Reading a minibinder interface with a DUF4367 protein

A tyrosine flanked by glycines sits in a loop of the target, a DUF4367 domain-containing protein from Gammaproteobacteria. The binding site also offers several methionines and acidic side chains.

Target sequence: MDRNGIKSQYEISKPGYGDGYNVSLKLADDSLLVGFISNKEDAAIRIEQIREFGNAESNYHIYEMEEEESFYFMLSMNGSMSRDNILASSDMFDSRSELESIIKNVVRESQTTRIIDSTEI

Starting minibinder, 83 residues: NLKELLLDFAKSTSSPYSEEDQKELIEIMSEIFDGVEESGDEFTEESSLKELRKLAEELGISKKITKRAQRIIVMFFFDNFGN

Modelled complex:
Amino acid sequence: MDRNGIKSQYEISKPGYGDGYNVSLKLADDSLLVGFISNKEDAAIRIEQIREFGNAESNYHIYEMEEEESFYFMLSMNGSMSRDNILASSDMFDSRSELESIIKNVVRESQTTRIIDSTEI
Amino acid sequence: NLKELLLDFAKSTSSPYSEEDQKELIEIMSEIFDGVEESGDEFTEESSLKELRKLAEELGISKKITKRAQRIIVMFFFDNFGN
Repeated sequence: MDRNGIKSQYEISKPGYGDGYNVSLKLADDSLLVGFISNKEDAAIRIEQIREFGNAESNYHIYEMEEEESFYFMLSMNGSMSRDNILASSDMFDSRSELESIIKNVVRESQTTRIIDSTEI
Repeated sequence: NLKELLLDFAKSTSSPYSEEDQKELIEIMSEIFDGVEESGDEFTEESSLKELRKLAEELGISKKITKRAQRIIVMFFFDNFGN
């Protein structure tokens, strides 16, 4: 695989502080961000959940911060926005149309089987 | 205490970012909490965002870092208070 032809991938990494792991989906333009996870088995489970629910646009919920002119989304397991069902969030963006385009890319690319574990020692 | 909870959350939520940005974001969160507390306001999403706007102007915080701080605030109150 040519590294110059970067493909979408999940990444498991160590945070700068504390113990545990981060999970993200890295796209050419964007990333889907999952916060702190306590162990690698749970990281793998979260990746599978994102793959299971991330291929349906209806599971992505857009939010606007009016005074900040900022937009973000959250991915949920079943269209529910309860805390227990949230799988991941986006970074902040300047426009809704930009975010909607990113969601379409994430829906497609969440199905990648590439997982890079940068914590292997 | 609530400040420790915020700073621990900031550490975990900013972990996908560079170490330099993560450190700056943690410090910004600390300053936001202290600023809201000093003003006598209740610590809420709205008061935190207001304080962030003030700090960004006063300290010249970059747009990139400001938006990432906004993300931390939004996620914190969603995760911990159901808003």

All structures and outcomes here are computed, not measured.

The binder's first helix meets the target's loop at Pro15 and Tyr17, while its fourth helix lies across the target's Met65, Met74 and Met92. Each mutant is compared with the parent sequence, the best design so far, and only improvements are carried forward.

True or false: the R68K mutant would outperform the parent sequence in binding the target.

Prediction: False, the two would tie. In helix 4, arginine only grazes the target's Asp91 and lysine makes no lasting contact, so little seems to be at stake.

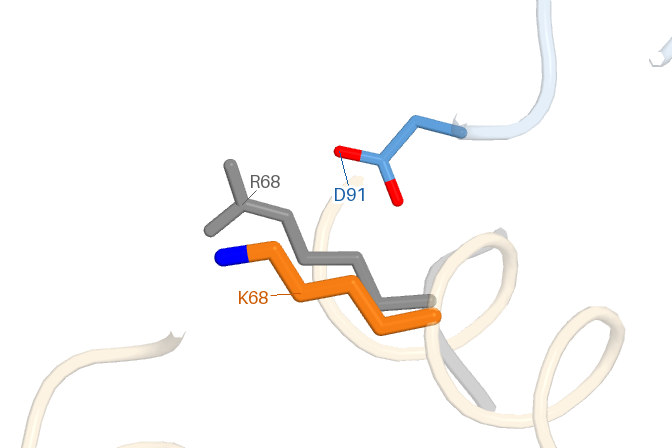
R68K beside target Asp91, with the old side chain gray, the new one orange and the target blue. Throughout, dashed lines are the polar contacts of just the one model drawn; the text follows the consensus of the predictions, so the two can differ.

Does K67E/F81L represent an improvement in binding?

Prediction: No, a large regression. The mutant cannot be placed reliably on the target. The binder's Lys67, in helix 4, had hydrogen-bonded to target Ser70 and formed a salt bridge with target Asp94, which glutamate would probably repel. Binder Phe81 only brushed target Arg83, though its replacement may contribute.

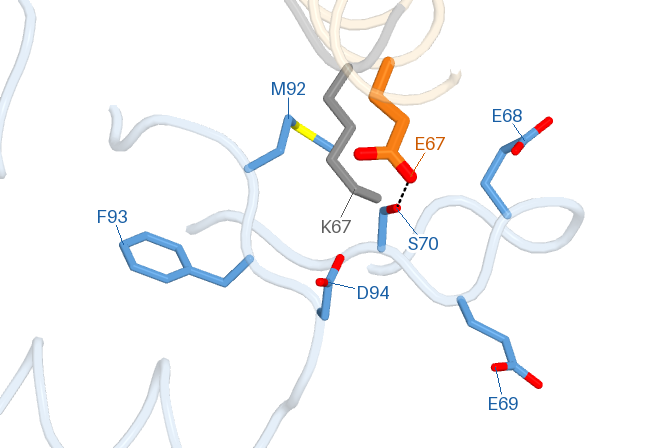
K67E with target Glu69, Ser70, Met92 and Asp94.

If we introduced S15H/Q70H, should we expect the binder to improve?

Prediction: No, expect a steep decline. In the parent sequence, Ser15 in helix 1 hydrogen-bonds to target Asn22, and Gln70 in helix 4 to target Ser70. Histidine rings may fit these polar spots poorly, but no dependable complex emerges and either substitution could be responsible.

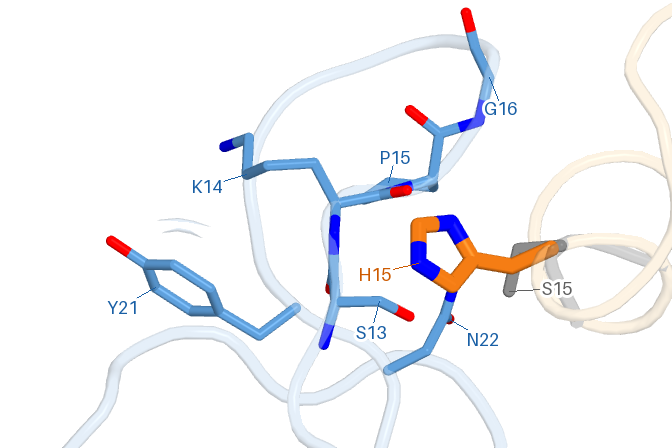
S15H laid onto the parent's pose, near target Pro15 and Asn22.

True or false: Y17Q/F78V would outperform the parent sequence.

Prediction: False, it would fall far short. The binder's own Tyr17, in a loop, had hydrogen-bonded to target Asp91, while its Phe78 in helix 4 rested against target Met74 and Ile86. With both rings gone, the binding mode is uncertain, and their effects cannot be separated.

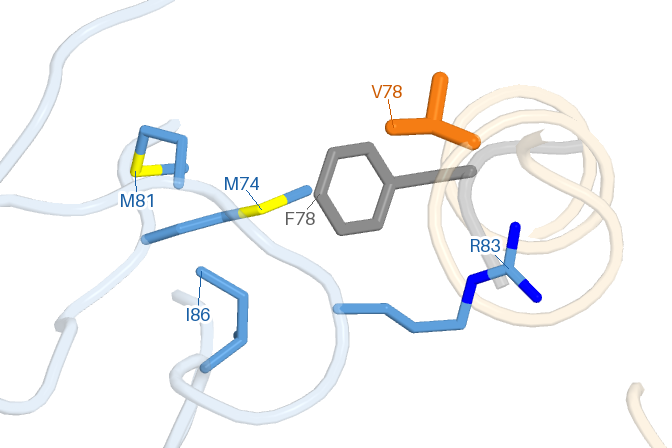
F78V laid onto the parent's pose, among target Met74, Arg83 and Ile86.

Does D8N/S12R represent an improvement in binding?

Prediction: Yes, an improvement. In the binder's first helix, Asp8 had no stable partner, whereas Asn8 lies against target Tyr17 and hydrogen-bonds to it. Arg12 keeps serine's contact with target Phe36, adding packing with target Pro15 and a backbone hydrogen bond to target Asn22. Fuller coverage of the loop plausibly helps, and both substitutions enter the parent sequence.

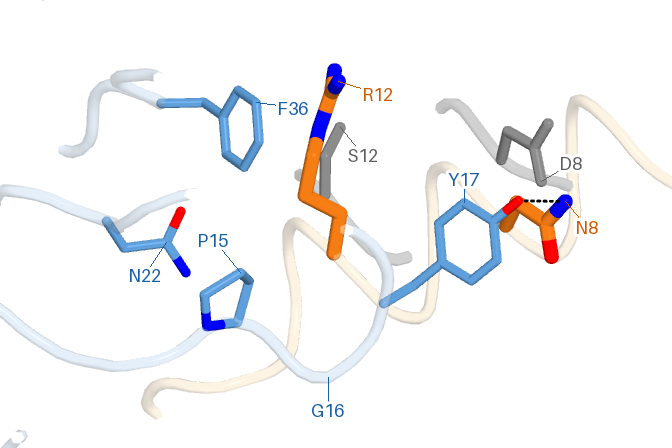
D8N and S12R with target Pro15, Tyr17, Asn22 and Phe36.

If we introduced P16I/K63Q, should we expect the binder to improve?

Prediction: No, expect no meaningful change. Isoleucine in the binder's loop only skims the target, as proline did. In helix 4, glutamine trades lysine's salt bridge with target Asp94 for a hydrogen bond, perhaps an adequate replacement.

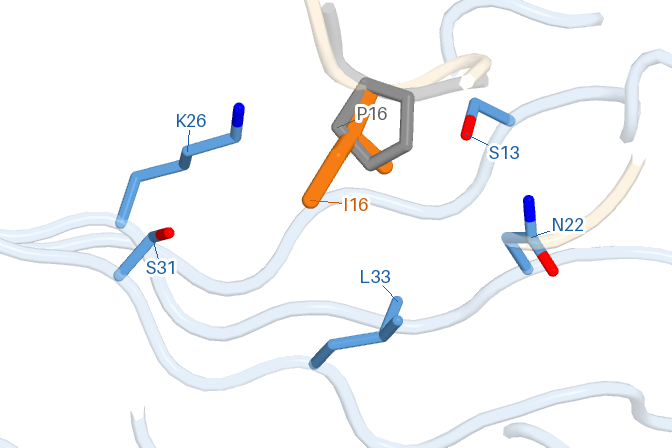
P16I near target Asn22, Lys26 and Ser31.

True or false: V74L would outperform the parent sequence.

Prediction: False, it would underperform. Valine in helix 4 nestles among the target's Met65, Tyr72 and Met92. Leucine loses the first of these, and the binder's Gln70 and Met75 also lose packing, suggesting that the larger side chain disturbs a close fit.

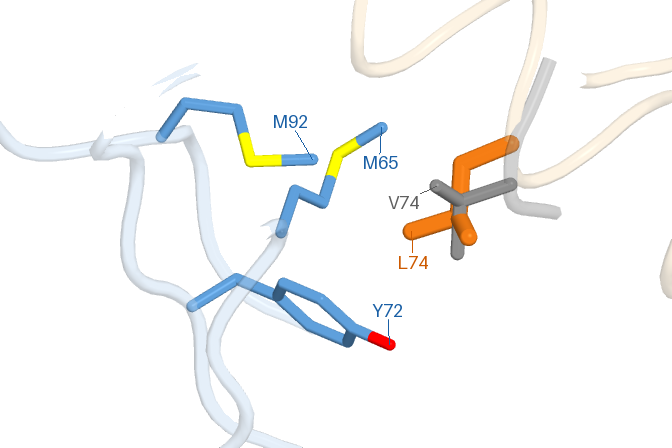
V74L among target Met65, Tyr72 and Met92.

Does R12M represent an improvement in binding?

Prediction: No; binding is neither better nor worse. Methionine preserves arginine's contacts and reaches target Tyr17, while binder Lys11 loses a backbone hydrogen bond to target Gly16. A long side chain may matter more here than charge.

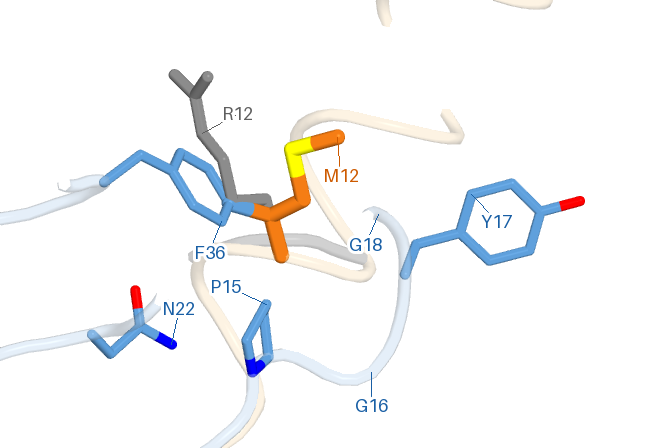
R12M with target Pro15, Tyr17 and Phe36.

If we introduced R71G, should we expect the binder to improve?

Prediction: No, expect much the same result. Arginine in helix 4 hydrogen-bonds to the target's Ser89 and Ser90, pairs with its Asp91 and leans on its Met92. Glycine gives up nearly all of this, so the contacts do not explain the tie.

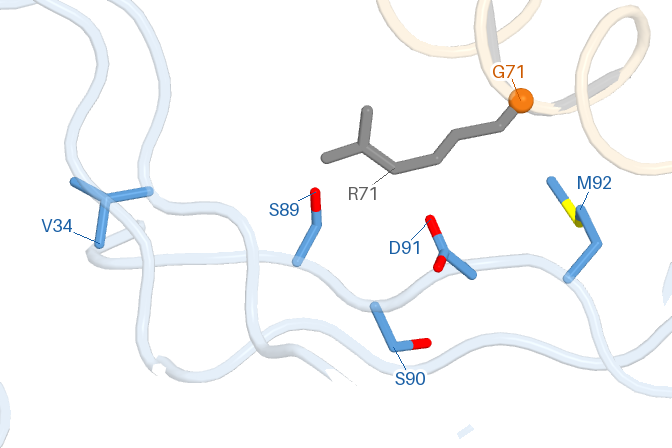
R71G beside target Ser89, Ser90, Asp91 and Met92.

True or false: Q70D/F78Y would outperform the parent sequence.

Prediction: False, it would do far worse. No trustworthy placement is found. The binder's Gln70 had touched target Glu68, where a shorter, negative aspartate may be unwelcome. Tyrosine adds a hydroxyl to the ring facing the target's nonpolar Met74 and Ile86. Either change could be costly.

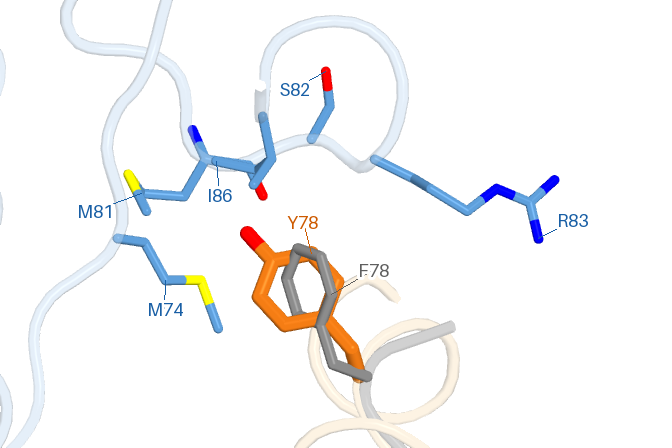
F78Y laid onto the parent's pose, near target Met74, Arg83 and Ile86.

Does P16R/D79E represent an improvement in binding?

Prediction: Yes, it improves. Where proline hardly reached the target, the binder's Arg16 forms a salt bridge with target Asp91, hydrogen-bonds to target Ser31 and lies against target Leu33. In helix 4, Glu79 retains aspartate's backbone hydrogen bond to target Arg83. The new contacts are arginine's, but its effect is not isolated. Both substitutions are kept.

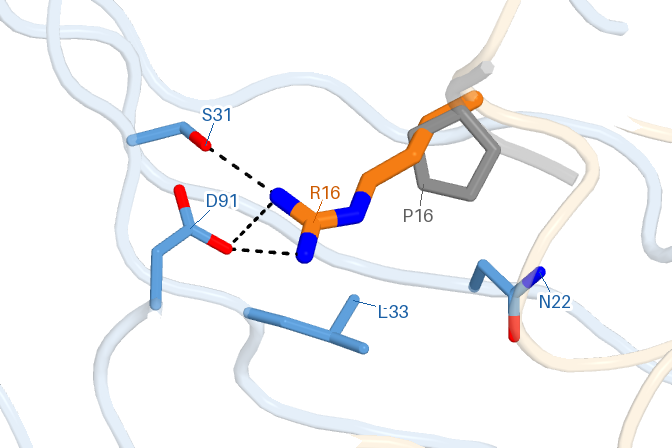
P16R with target Ser31, Leu33 and Asp91.

If we introduced R71L, should we expect the binder to improve?

Prediction: No, expect a decline. Leucine loses arginine's hydrogen bonds to target Ser89 and Ser90 and sits against target Asp91 and Met92. Glycine was tolerated in an earlier parent, so lost bonds alone are an unlikely cause. A greasy group beside that aspartate, now paired with binder Arg16, may be the trouble.

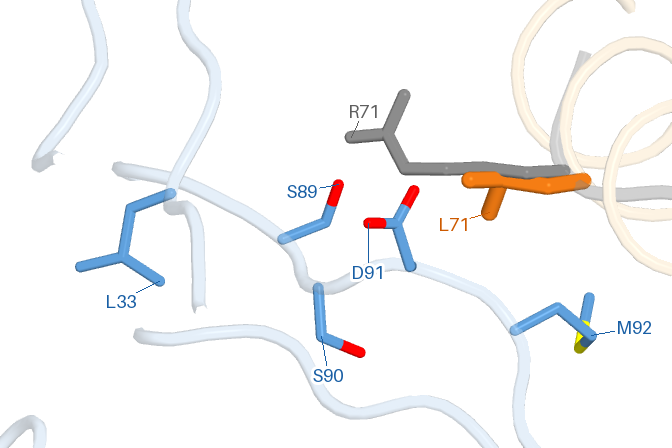
R71L with target Leu33, Ser89, Asp91 and Met92.

True or false: T13A/K67D would outperform the parent sequence.

Prediction: False, it would underperform badly. The mutant has no convincing bound arrangement. Thr13 in helix 1 had no regular target contact, so suspicion falls on swapping the binder's Lys67 for an acid near target Asp94. This echoes the earlier glutamate, though neither reversal is tested alone.

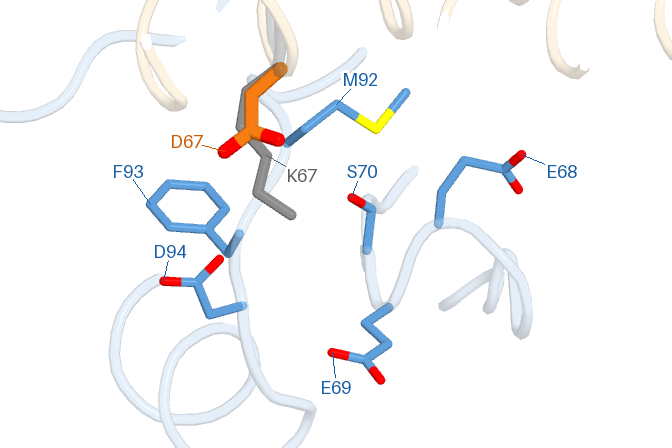
K67D laid onto the parent's pose, near target Ser70, Met92 and Asp94.

Does K11R represent an improvement in binding?

Prediction: Yes, an improvement. Both side chains reach from helix 1 to target Tyr17, and the backbone hydrogen bond to target Gly16 disappears. Arginine's flat end may suit the aromatic ring, but the contacts alone do not account for the gain. The substitution joins the parent sequence.

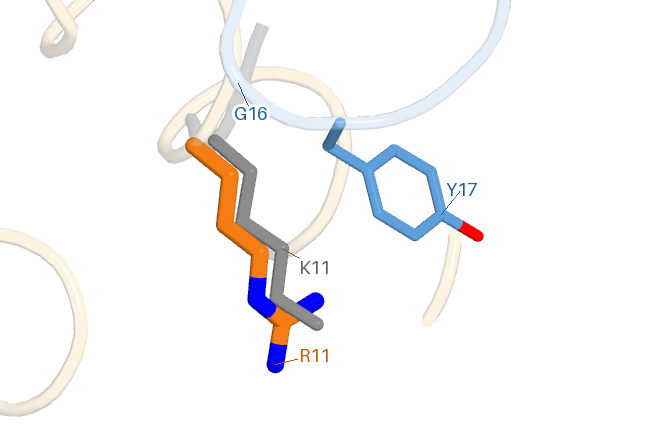
K11R beside target Gly16 and Tyr17.

If we introduced S48H/G82S, should we expect the binder to improve?

Prediction: No, expect no real difference. Binder position 48, in helix 3, holds no persistent contact with either side chain, and loop position 82 only flanks target Arg83 before and after. Both appear peripheral.

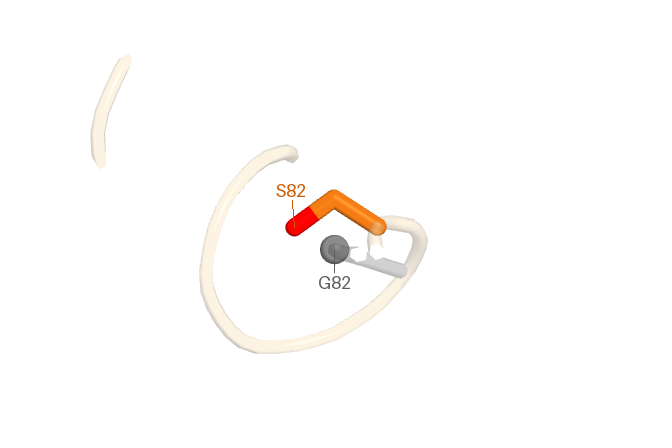
G82S, with no target residue near enough to draw.

True or false: R12L/L49F would outperform the parent sequence.

Prediction: False, it would trail by a wide margin. The binder's Leu12 packs much as methionine did but loses the backbone hydrogen bond to target Asn22, and its Asn8 lets go of target Tyr17. In helix 3, Phe49 keeps leucine's partners, target Met65 and Glu68. Branching at the first position or bulk at the second may shift the binder.

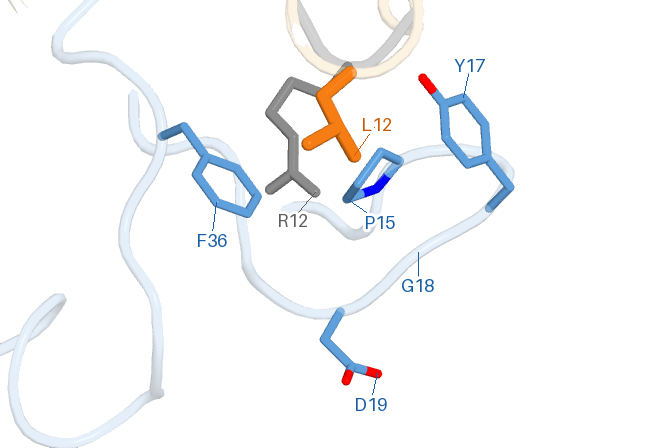
R12L with target Pro15, Tyr17 and Phe36.

The best design overall carries D8N/K11R/S12R/P16R/D79E. It is predicted to be far better than the start, with a confidently modelled interface.

Final sequence: NLKELLLNFARRTSSRYSEEDQKELIEIMSEIFDGVEESGDEFTEESSLKELRKLAEELGISKKITKRAQRIIVMFFFENFGN

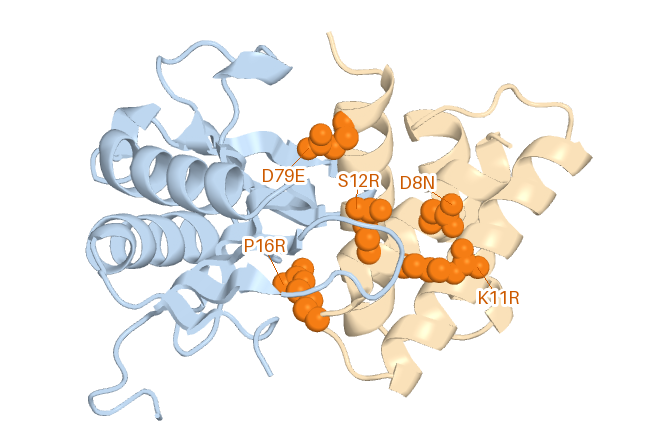
The final complex, with the target pale blue, the binder pale orange and the substituted side chains as orange spheres.

The predictions favor a binder that covers the target's Pro15, Tyr17 and Phe36, using Asn8, Arg11 and a long side chain, arginine or methionine, at position 12. They also favor positive charges opposite the target's acids: binder Arg16 for target Asp91, and binder Lys67 for target Asp94. Against the target's methionines, the preferred binder residues are a compact Val74 and an aromatic Phe78, with Ser15 and Gln70 supplying hydrogen bonds elsewhere on the site.

They argue against leucine at binder positions 71 and 74. On the less direct evidence of paired substitutions, they also discourage acids at 67 or 70, histidines at 15 and 70, valine or tyrosine at 78, and Leu12 combined with Phe49.